The target is phosphoserine phosphatase from Arachnida.

Target sequence: MSLKITPPSLKRTVCINLVAYLTSLPANWIKGYLQNISTMGRLDDRVKSIWRSADAVCFDIDSTVCTDEAIDELAKFVGREKEVAELTQQAMRGNLSFREALAKRLEIIKPSVYIMRRYLETNPPSLTPGIRELISALHERKIPVYLISGGFDTIIQTVADELNIPHSHIFANKIKYYFDGEYAGFDEDQPTSEQDGKAQVIAYLKHRYGYQKLVMIGDGVTDLVASPPADFFIGFGGNQVREKVRKNAKWFVTSFDELTKELKWK

Starting minibinder: SPDEEDARFIQEELNIAYEVINSMMPSKEGIKALKIALGVAQWLRREYADDGMKNVVRVVDNFIRFTKRKIKEFKEALA

Backbone model:
Amino acid sequence: MSLKITPPSLKRTVCINLVAYLTSLPANWIKGYLQNISTMGRLDDRVKSIWRSADAVCFDIDSTVCTDEAIDELAKFVGREKEVAELTQQAMRGNLSFREALAKRLEIIKPSVYIMRRYLETNPPSLTPGIRELISALHERKIPVYLISGGFDTIIQTVADELNIPHSHIFANKIKYYFDGEYAGFDEDQPTSEQDGKAQVIAYLKHRYGYQKLVMIGDGVTDLVASPPADFFIGFGGNQVREKVRKNAKWFVTSFDELTKELKWK
Amino acid sequence: SPDEEDARFIQEELNIAYEVINSMMPSKEGIKALKIALGVAQWLRREYADDGMKNVVRVVDNFIRFTKRKIKEFKEALA
Repeated sequence: MSLKITPPSLKRTVCINLVAYLTSLPANWIKGYLQNISTMGRLDDRVKSIWRSADAVCFDIDSTVCTDEAIDELAKFVGREKEVAELTQQAMRGNLSFREALAKRLEIIKPSVYIMRRYLETNPPSLTPGIRELISALHERKIPVYLISGGFDTIIQTVADELNIPHSHIFANKIKYYFDGEYAGFDEDQPTSEQDGKAQVIAYLKHRYGYQKLVMIGDGVTDLVASPPADFFIGFGGNQVREKVRKNAKWFVTSFDELTKELKWK
Repeated sequence: SPDEEDARFIQEELNIAYEVINSMMPSKEGIKALKIALGVAQWLRREYADDGMKNVVRVVDNFIRFTKRKIKEFKEALA
């Protein structure tokens, strides 16, 4: 099942145009506006208002909550970094489907239950600077936080533990094993094994819990296109900058402190 | 529900409109702009009411009342 993106209705478009009309009024009609606030500053305040009013926040893990890409780190652990990196680049250029790239990378790594156990024992998560403070600020405001990732549940559970996020808030892929513990594929029924999987998870969360202002935060195109159904997308470039995300995100930040400071006003 | 989703969307857009209007100085030109905004809001209200979207209608009605009050305030300030 694929999620279809619906364009704005006529009524929504008319409302957008009303706001555009008002924001285009001559600045000399606006008290104090010319001296202290640019047109760009007013648009910036709008996105900050959306962020402050969020009733749920979803984060991607790789290159967002964590500084690195877990599958690449796992590939490095087993001595297959270059081969896995090449497949990642092919998928980003559109030469492989999302599912094909995942399958091929895992076939190179062949993560047994034993390899995963050893990896987790020796590779604690590398959290992005500022993420602990941001998650803590969200928790203080009683805003639920979700982790939505194409990565693997066992690795992400360690991240959730570090950030005091319940394991029930993790939506991720699962590795399958044969009886002897050897790699046997991945669970293709998990939405996150598909290109539109993050959008599917977000639609589920909104339907199940009734979130009205759900914000998705991530560095990748799969995060960007998850809005809609996410009500807003914030692009994160603190670990790597993906040009398509930088150009198309309505709000793009390079430090989580930019988001945390907006929560302290309340 | 579509009603709740549209109400949230419209409210978020109108929050920007509230900020602009609250920052406007009284003027004849400002009254004309507010009357345009009112007309558009009244059109939105009718369209959403025809679709039976009660929550959106409530959101738009709040903005209509606000805009009418600002027009009155501007007229009084210019009298």

All structures and effects here are computed predictions rather than measurements, so real binding may differ.

If the binder takes leucine in place of both Val20 and Ala37, predicted binding goes down. Val20, on helix 1, rests against target Leu22 and Thr23, while Ala37, on helix 2, just reaches target Leu18 and Leu22. The mutant cannot be placed reliably on the target. The patch is hydrophobic, but it may lack room for two larger side chains. The starting design remains the current lead.

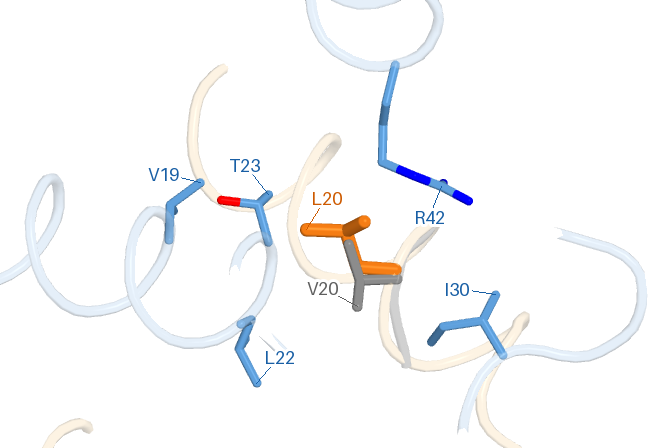
Leucine (orange) in place of Val20 (gray), with target residues including Val19, Leu22 and Thr23 in blue. In every panel, a dashed line is a polar contact in that particular model; a bond that most other predictions lack is treated as absent in the text.

The mutant with tyrosine in place of Glu4 and proline in place of Met25 is predicted to engage the target more strongly than the current lead does. Glu4, early in helix 1, has no stable partner, whereas the tyrosine lies against target Pro129, a common pairing of rings. In the loop, Pro25 leans on target Trp29, giving up methionine's backbone hydrogen bond to that residue and its contact with target Lys31. The binder also shifts, bringing Glu19 and Val20 onto target Tyr33, and Val20 onto target Ile30. Either substitution could be responsible, and both are kept.

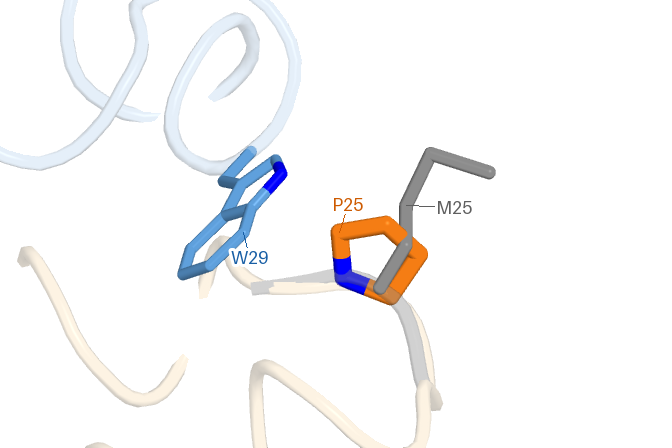
Proline in place of Met25, with target Trp29.

Leucine in place of Glu5 with asparagine in place of Ala17: a large predicted impairment. Both sit on helix 1, where Glu5 grazes target Arg12 and Ala17 grazes target Val19 and Leu22. The mutant has no dependable binding mode. My guess is that a polar amide is costly beside those hydrophobic residues, though losing the charge near the arginine may contribute. Neither is kept.

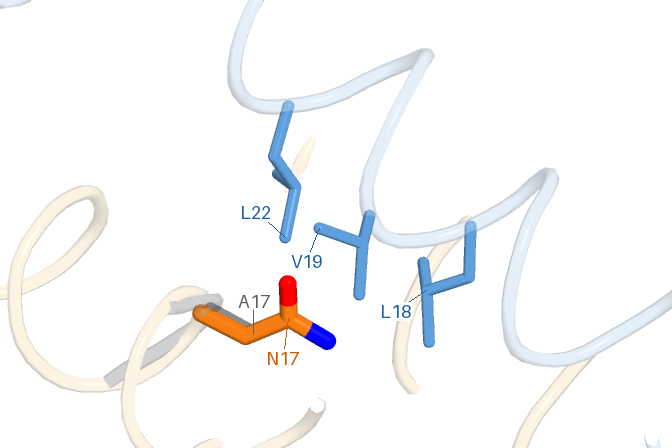
Asparagine in place of Ala17, with target Leu18, Val19 and Leu22.

Given lysine in place of Ala37, the model expects greatly diminished binding. Alanine's light contact with target Leu18 and Leu22 gives way to a complex too uncertain to interpret. A long, charged side chain presumably fits poorly against these leucines, and a shortage of space would also agree with the earlier leucine mutant. Alanine stays.

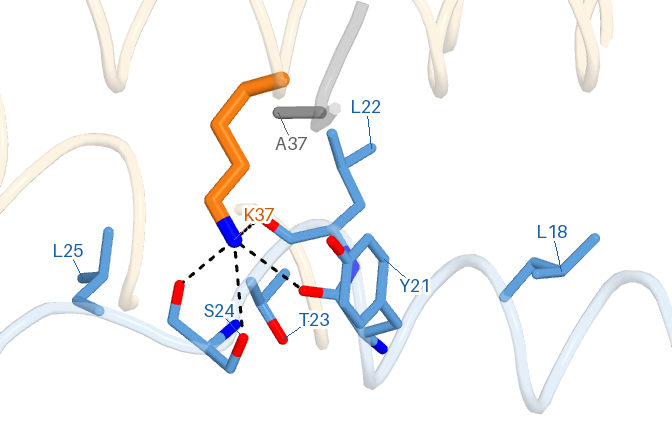
Lysine in place of Ala37, with target Leu18, Tyr21, Leu22 and Leu25.

If glutamate goes in place of Arg8 and serine in place of Asn15, predicted binding stays about flat. Helix 1 loses the salt bridge from Arg8 to target Asp257 and the hydrogen bonds from Asn15 to target Thr254 and Glu258, while its Ile16 picks up target Glu243. Those polar links may be worth little because water competes for them, or the new contact may compensate. The current lead is unchanged.

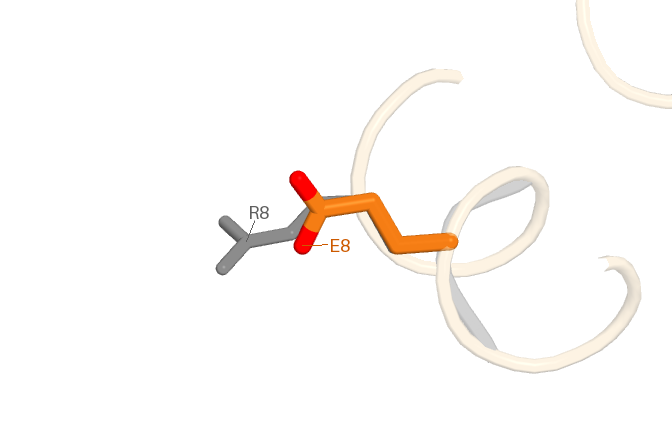
Glutamate in place of Arg8, with no target residue near enough to draw.

The mutant with tryptophan in place of Ile10 and tyrosine in place of Asn22 is predicted to engage the target far less strongly than the current lead. On helix 1, Ile10 sits against target Cys15, and Asn22 has no regular partner. No convincing complex emerges for the mutant. I suspect tryptophan is too bulky for the space isoleucine fills, but the tyrosine cannot be ruled out. Both are dropped.

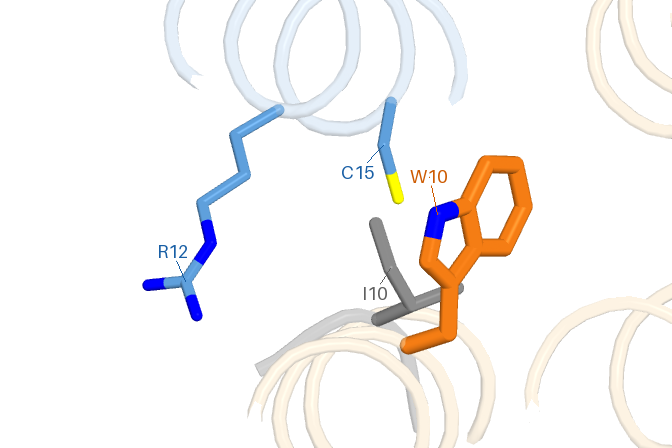
Tryptophan in place of Ile10, with target Arg12 and Cys15.

Proline in place of Ala33 with valine in place of Ile36: a predicted improvement. These helix 2 positions keep their partners, target Tyr21 and Leu25 for the first and Tyr21 for the second, while binder Pro25 leaves target Trp29. The contacts don't explain the gain, although proline near the start of a helix might usefully stiffen it. Both substitutions carry forward.

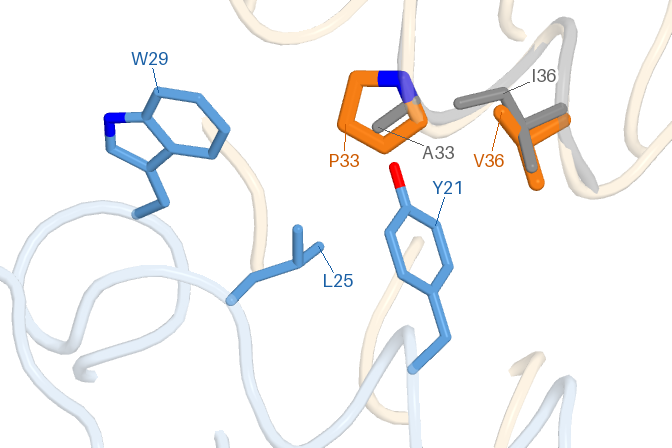
Proline in place of Ala33 and valine in place of Ile36, with target Tyr21, Leu25 and Trp29.

Given histidine in place of Gln11 and lysine in place of Arg58, the model expects improved binding. Neither original residue holds a lasting contact. On helix 1, His11 now meets target Pro129 and Gly238 and hydrogen bonds to the glycine's backbone. On helix 3, Lys58 lies along target Asp68 and Ser126, and its positive charge pairs with target Asp68 and Glu73. Binder Glu12, Asn55 and Asn62 also gain hydrogen bonds, to target Ser255, Ser126 and the Thr67 backbone respectively. The credit can't be divided, and both substitutions join the current lead.

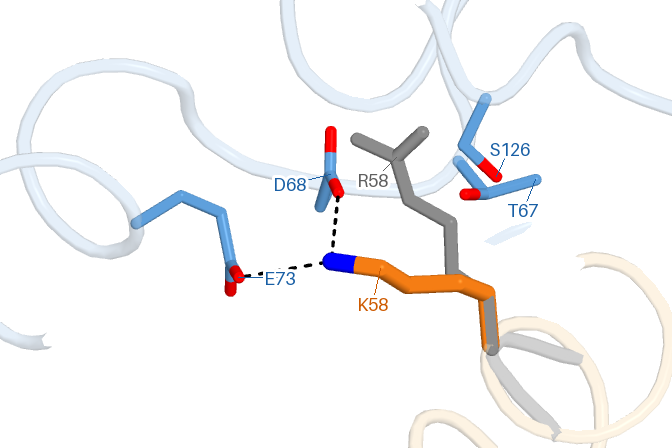
Lysine in place of Arg58, with target Thr67, Asp68, Glu73 and Ser126.

If aspartate goes in place of Glu13, predicted binding falls sharply. This helix 1 position keeps target Cys15 and adds target Val19. Meanwhile binder Asn15 leaves target Thr254, and binder Glu12 loses its hydrogen bond to target Ser255, though it also escapes the like charge of target Asp257. The shorter side chain may hold its charge too close to a hydrophobic surface, and aspartate is a poorer helix former. Glutamate stays.

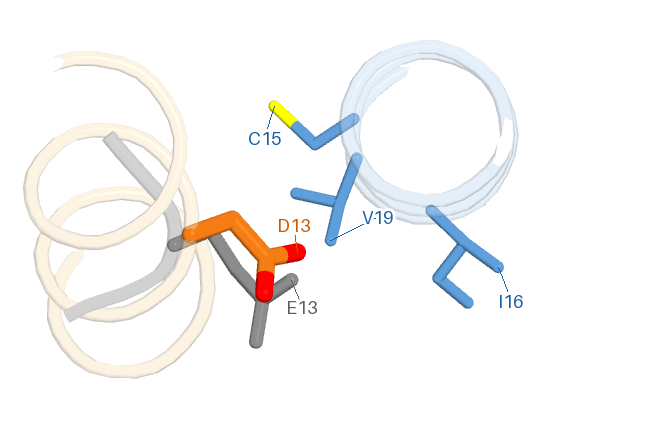
Aspartate in place of Glu13, with target Cys15, Ile16 and Val19.

With lysine in place of Tyr4 and serine in place of Asn15, the binder is predicted to hold the target less strongly than the current lead does. By now Tyr4 touches target Pro129, Arg132 and Glu133, and hydrogen bonds to target Glu133 and the Gly130 backbone. Lysine keeps none of this, and serine gives up asparagine's hold on target Thr254. The binder shifts, and its Arg8 loses target Pro129, Glu133 and Asp257. Since Ser15 appeared earlier in a neutral mutant, the missing tyrosine is the likelier cause. Neither is kept.

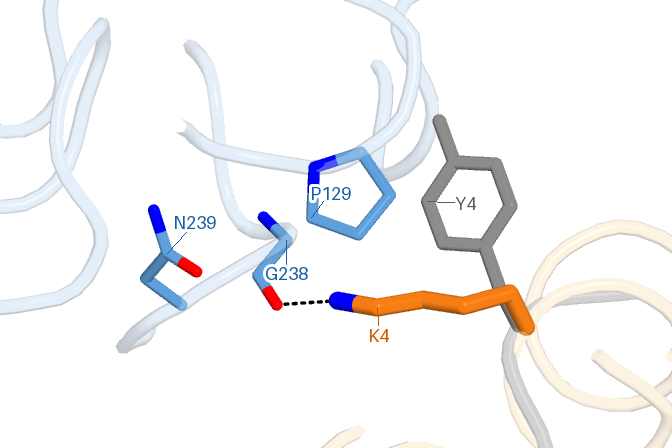
Lysine in place of Tyr4, with target Pro129, Gly238 and Asn239.

Glycine in place of Ala7 with aspartate in place of Tyr18: a large predicted impairment. Ala7 brushes target Pro129 and Tyr18 covers target Val241, but neither replacement finds a stable partner. The binder moves, its Glu13 reaching target Val19 as Tyr4 leaves target Arg132 and both Arg8 and His11 leave target Pro129. Glycine may loosen helix 1, and aspartate is a poor stand-in for a ring against valine. Both are discarded.

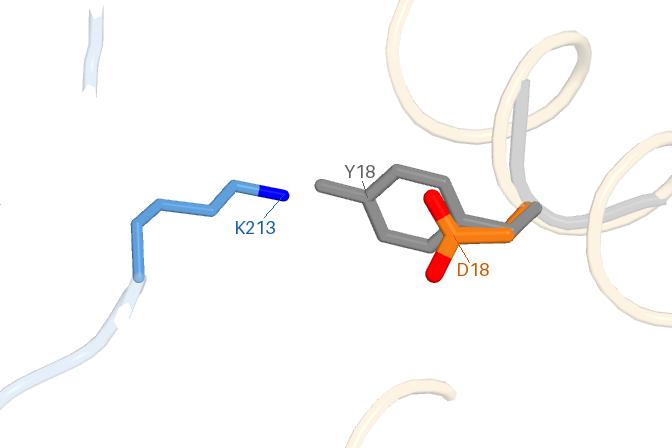
Aspartate in place of Tyr18, with target Lys213.

Given glutamine in place of Glu5 and tyrosine in place of Leu44, the model expects much weaker binding. Glu5 only skims target Arg12, whereas Leu44, on helix 2, nestles against target Lys11 and Cys15. The mutant's position on the target is unresolved. Crowding by the tyrosine is plausible, but this is also another poor result after removing the charge of Glu5. The current lead stands.

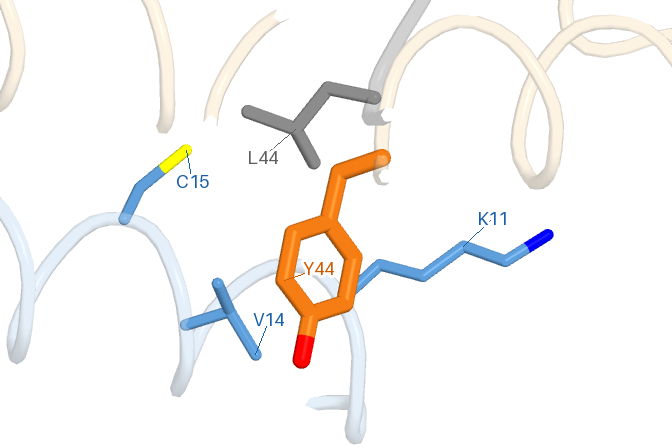
Tyrosine in place of Leu44, with target Lys11, Val14 and Cys15.

If the binder takes arginine in place of Ala7 and threonine in place of Val59, predicted binding goes down. Both original residues touch target Pro129, Ala7 lightly from helix 1 and Val59 more fully from helix 3, and neither replacement keeps that contact. Binder Glu13 gains target Val19, but Tyr4 loses target Glu133 and Glu12 loses target Ser255. The proline ring probably prefers compact, nonpolar neighbours at these positions. Neither carries forward.

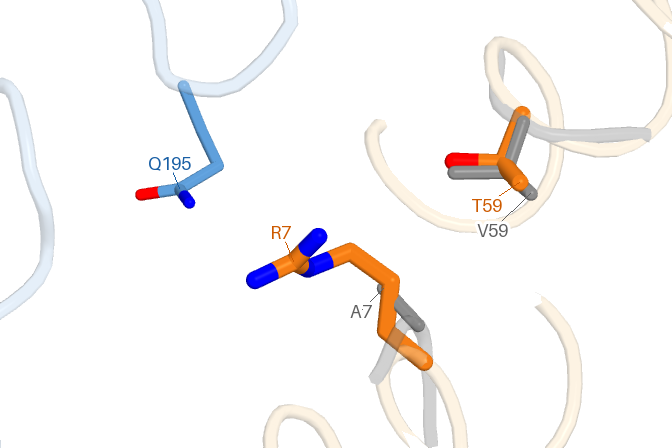
Arginine in place of Ala7 and threonine in place of Val59, with target Gln195.

The mutant with methionine in place of Trp43 and tyrosine in place of Arg69 is predicted to engage the target about as strongly as the current lead. On helix 2, Trp43 spans target Leu10, Lys11 and Val14. Methionine retains only the valine, which binder Leu44 now touches too. On helix 3, tyrosine loses arginine's faint contact with target Val241. The full tryptophan ring seems dispensable, but the current lead stays as it is.

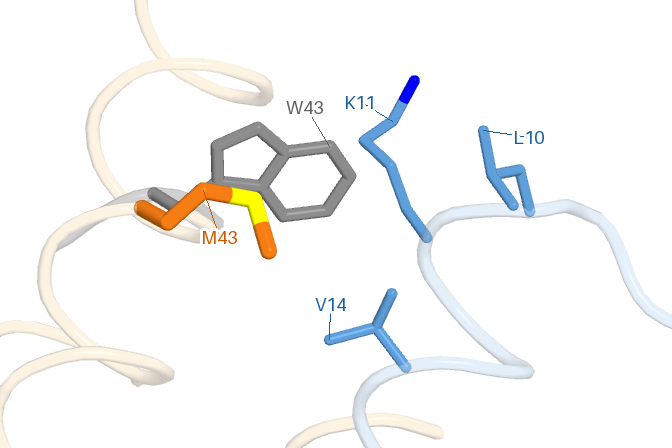
Methionine in place of Trp43, with target Leu10, Lys11 and Val14.

Asparagine in place of Tyr4 with leucine in place of Arg65: a predicted impairment. Asparagine loses the tyrosine's whole network around target Pro129 and Glu133, while leucine, on helix 3, loses only a glancing contact with target Asn239. Again the binder shifts and its Arg8 lets go of target Pro129, Glu133 and Asp257. The resemblance to the Lys4 mutant suggests that tyrosine anchors this end of helix 1. Both are dropped.

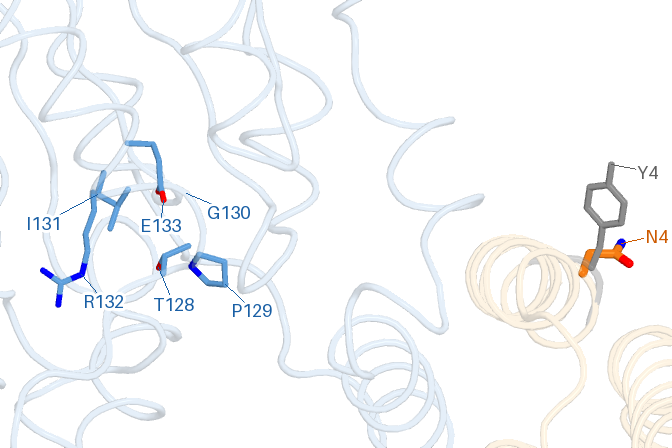
Asparagine in place of Tyr4, with target Pro129, Gly130, Arg132 and Glu133.

Given leucine in place of Glu13 and glycine in place of Ser23, the model expects greatly diminished binding. Leucine extends the contact with target Cys15 to target Ile16 and Val19. At the end of helix 1, Ser23 rests on target Gly32 and Tyr33 and hydrogen bonds to the latter's backbone, whereas glycine makes only a backbone hydrogen bond to Gly32. Binder Asp6 and Ile10 gain contacts around target Ser9, Lys11 and Arg12, but Tyr4 loses target Arg132 and Glu133. A looser helix end or a disturbed tyrosine may outweigh the added packing. Neither is kept.

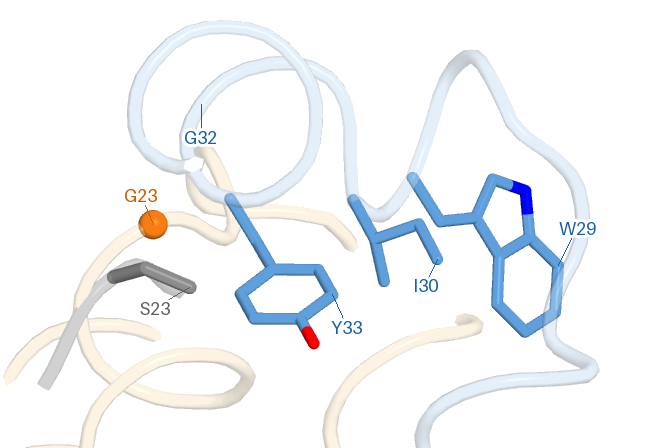
Glycine in place of Ser23, with target Trp29, Ile30, Gly32 and Tyr33.

If glutamate goes in place of Asp6, predicted binding goes up. This helix 1 position keeps its salt bridge to target Arg12 and now also lies against that side chain, probably thanks to the extra methylene. Binder Glu13, Asn15 and Leu44 gain contacts with target Ile16, Ser255 and Val14 respectively. The substitution is kept.

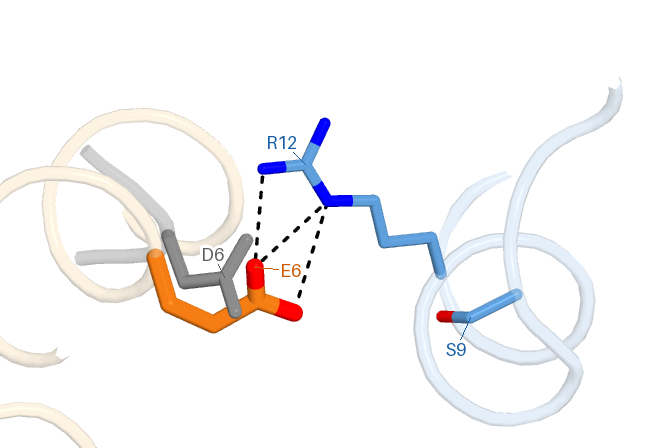
Glutamate in place of Asp6, with target Ser9 and Arg12.

That mutant is the best design overall, predicted to bind far better than the starting minibinder.

Final sequence: SPDYEEARFIHEELNIAYEVINSMPPSKEGIKPLKVALGVAQWLRREYADDGMKNVVKVVDNFIRFTKRKIKEFKEALA

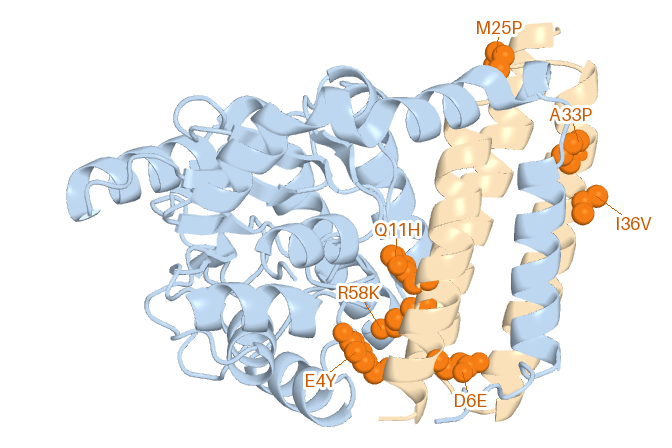
The final complex, with the target pale blue, the binder pale orange and the side chains that differ from the start as orange spheres.

The predictions favor a binder that lays closely fitting hydrophobic side chains along the target helix bearing Cys15, Leu18 and Leu22. Binder Ile10, Val20 and Leu44 appear to suit medium aliphatic residues, and Ala17 and Ala37 small ones, with Pro33 and Val36 against target Tyr21. Around target Pro129, they favor binder Tyr4, which offers both a ring and hydrogen bonds, alongside His11 and nonpolar Val59. Charges do well where they meet an opposite partner, as binder Glu6 does with target Arg12 and binder Lys58 with target Asp68 and Glu73.

The clearest evidence comes from single substitutions, which favor glutamate over aspartate at binder positions 6 and 13 and argue against lysine at 37. Less certainly, the paired substitutions suggest avoiding extra bulk at 10, 20 and 44, polar residues at 17 and 59, glycine in helix 1, and loss of the tyrosines at 4 and 18.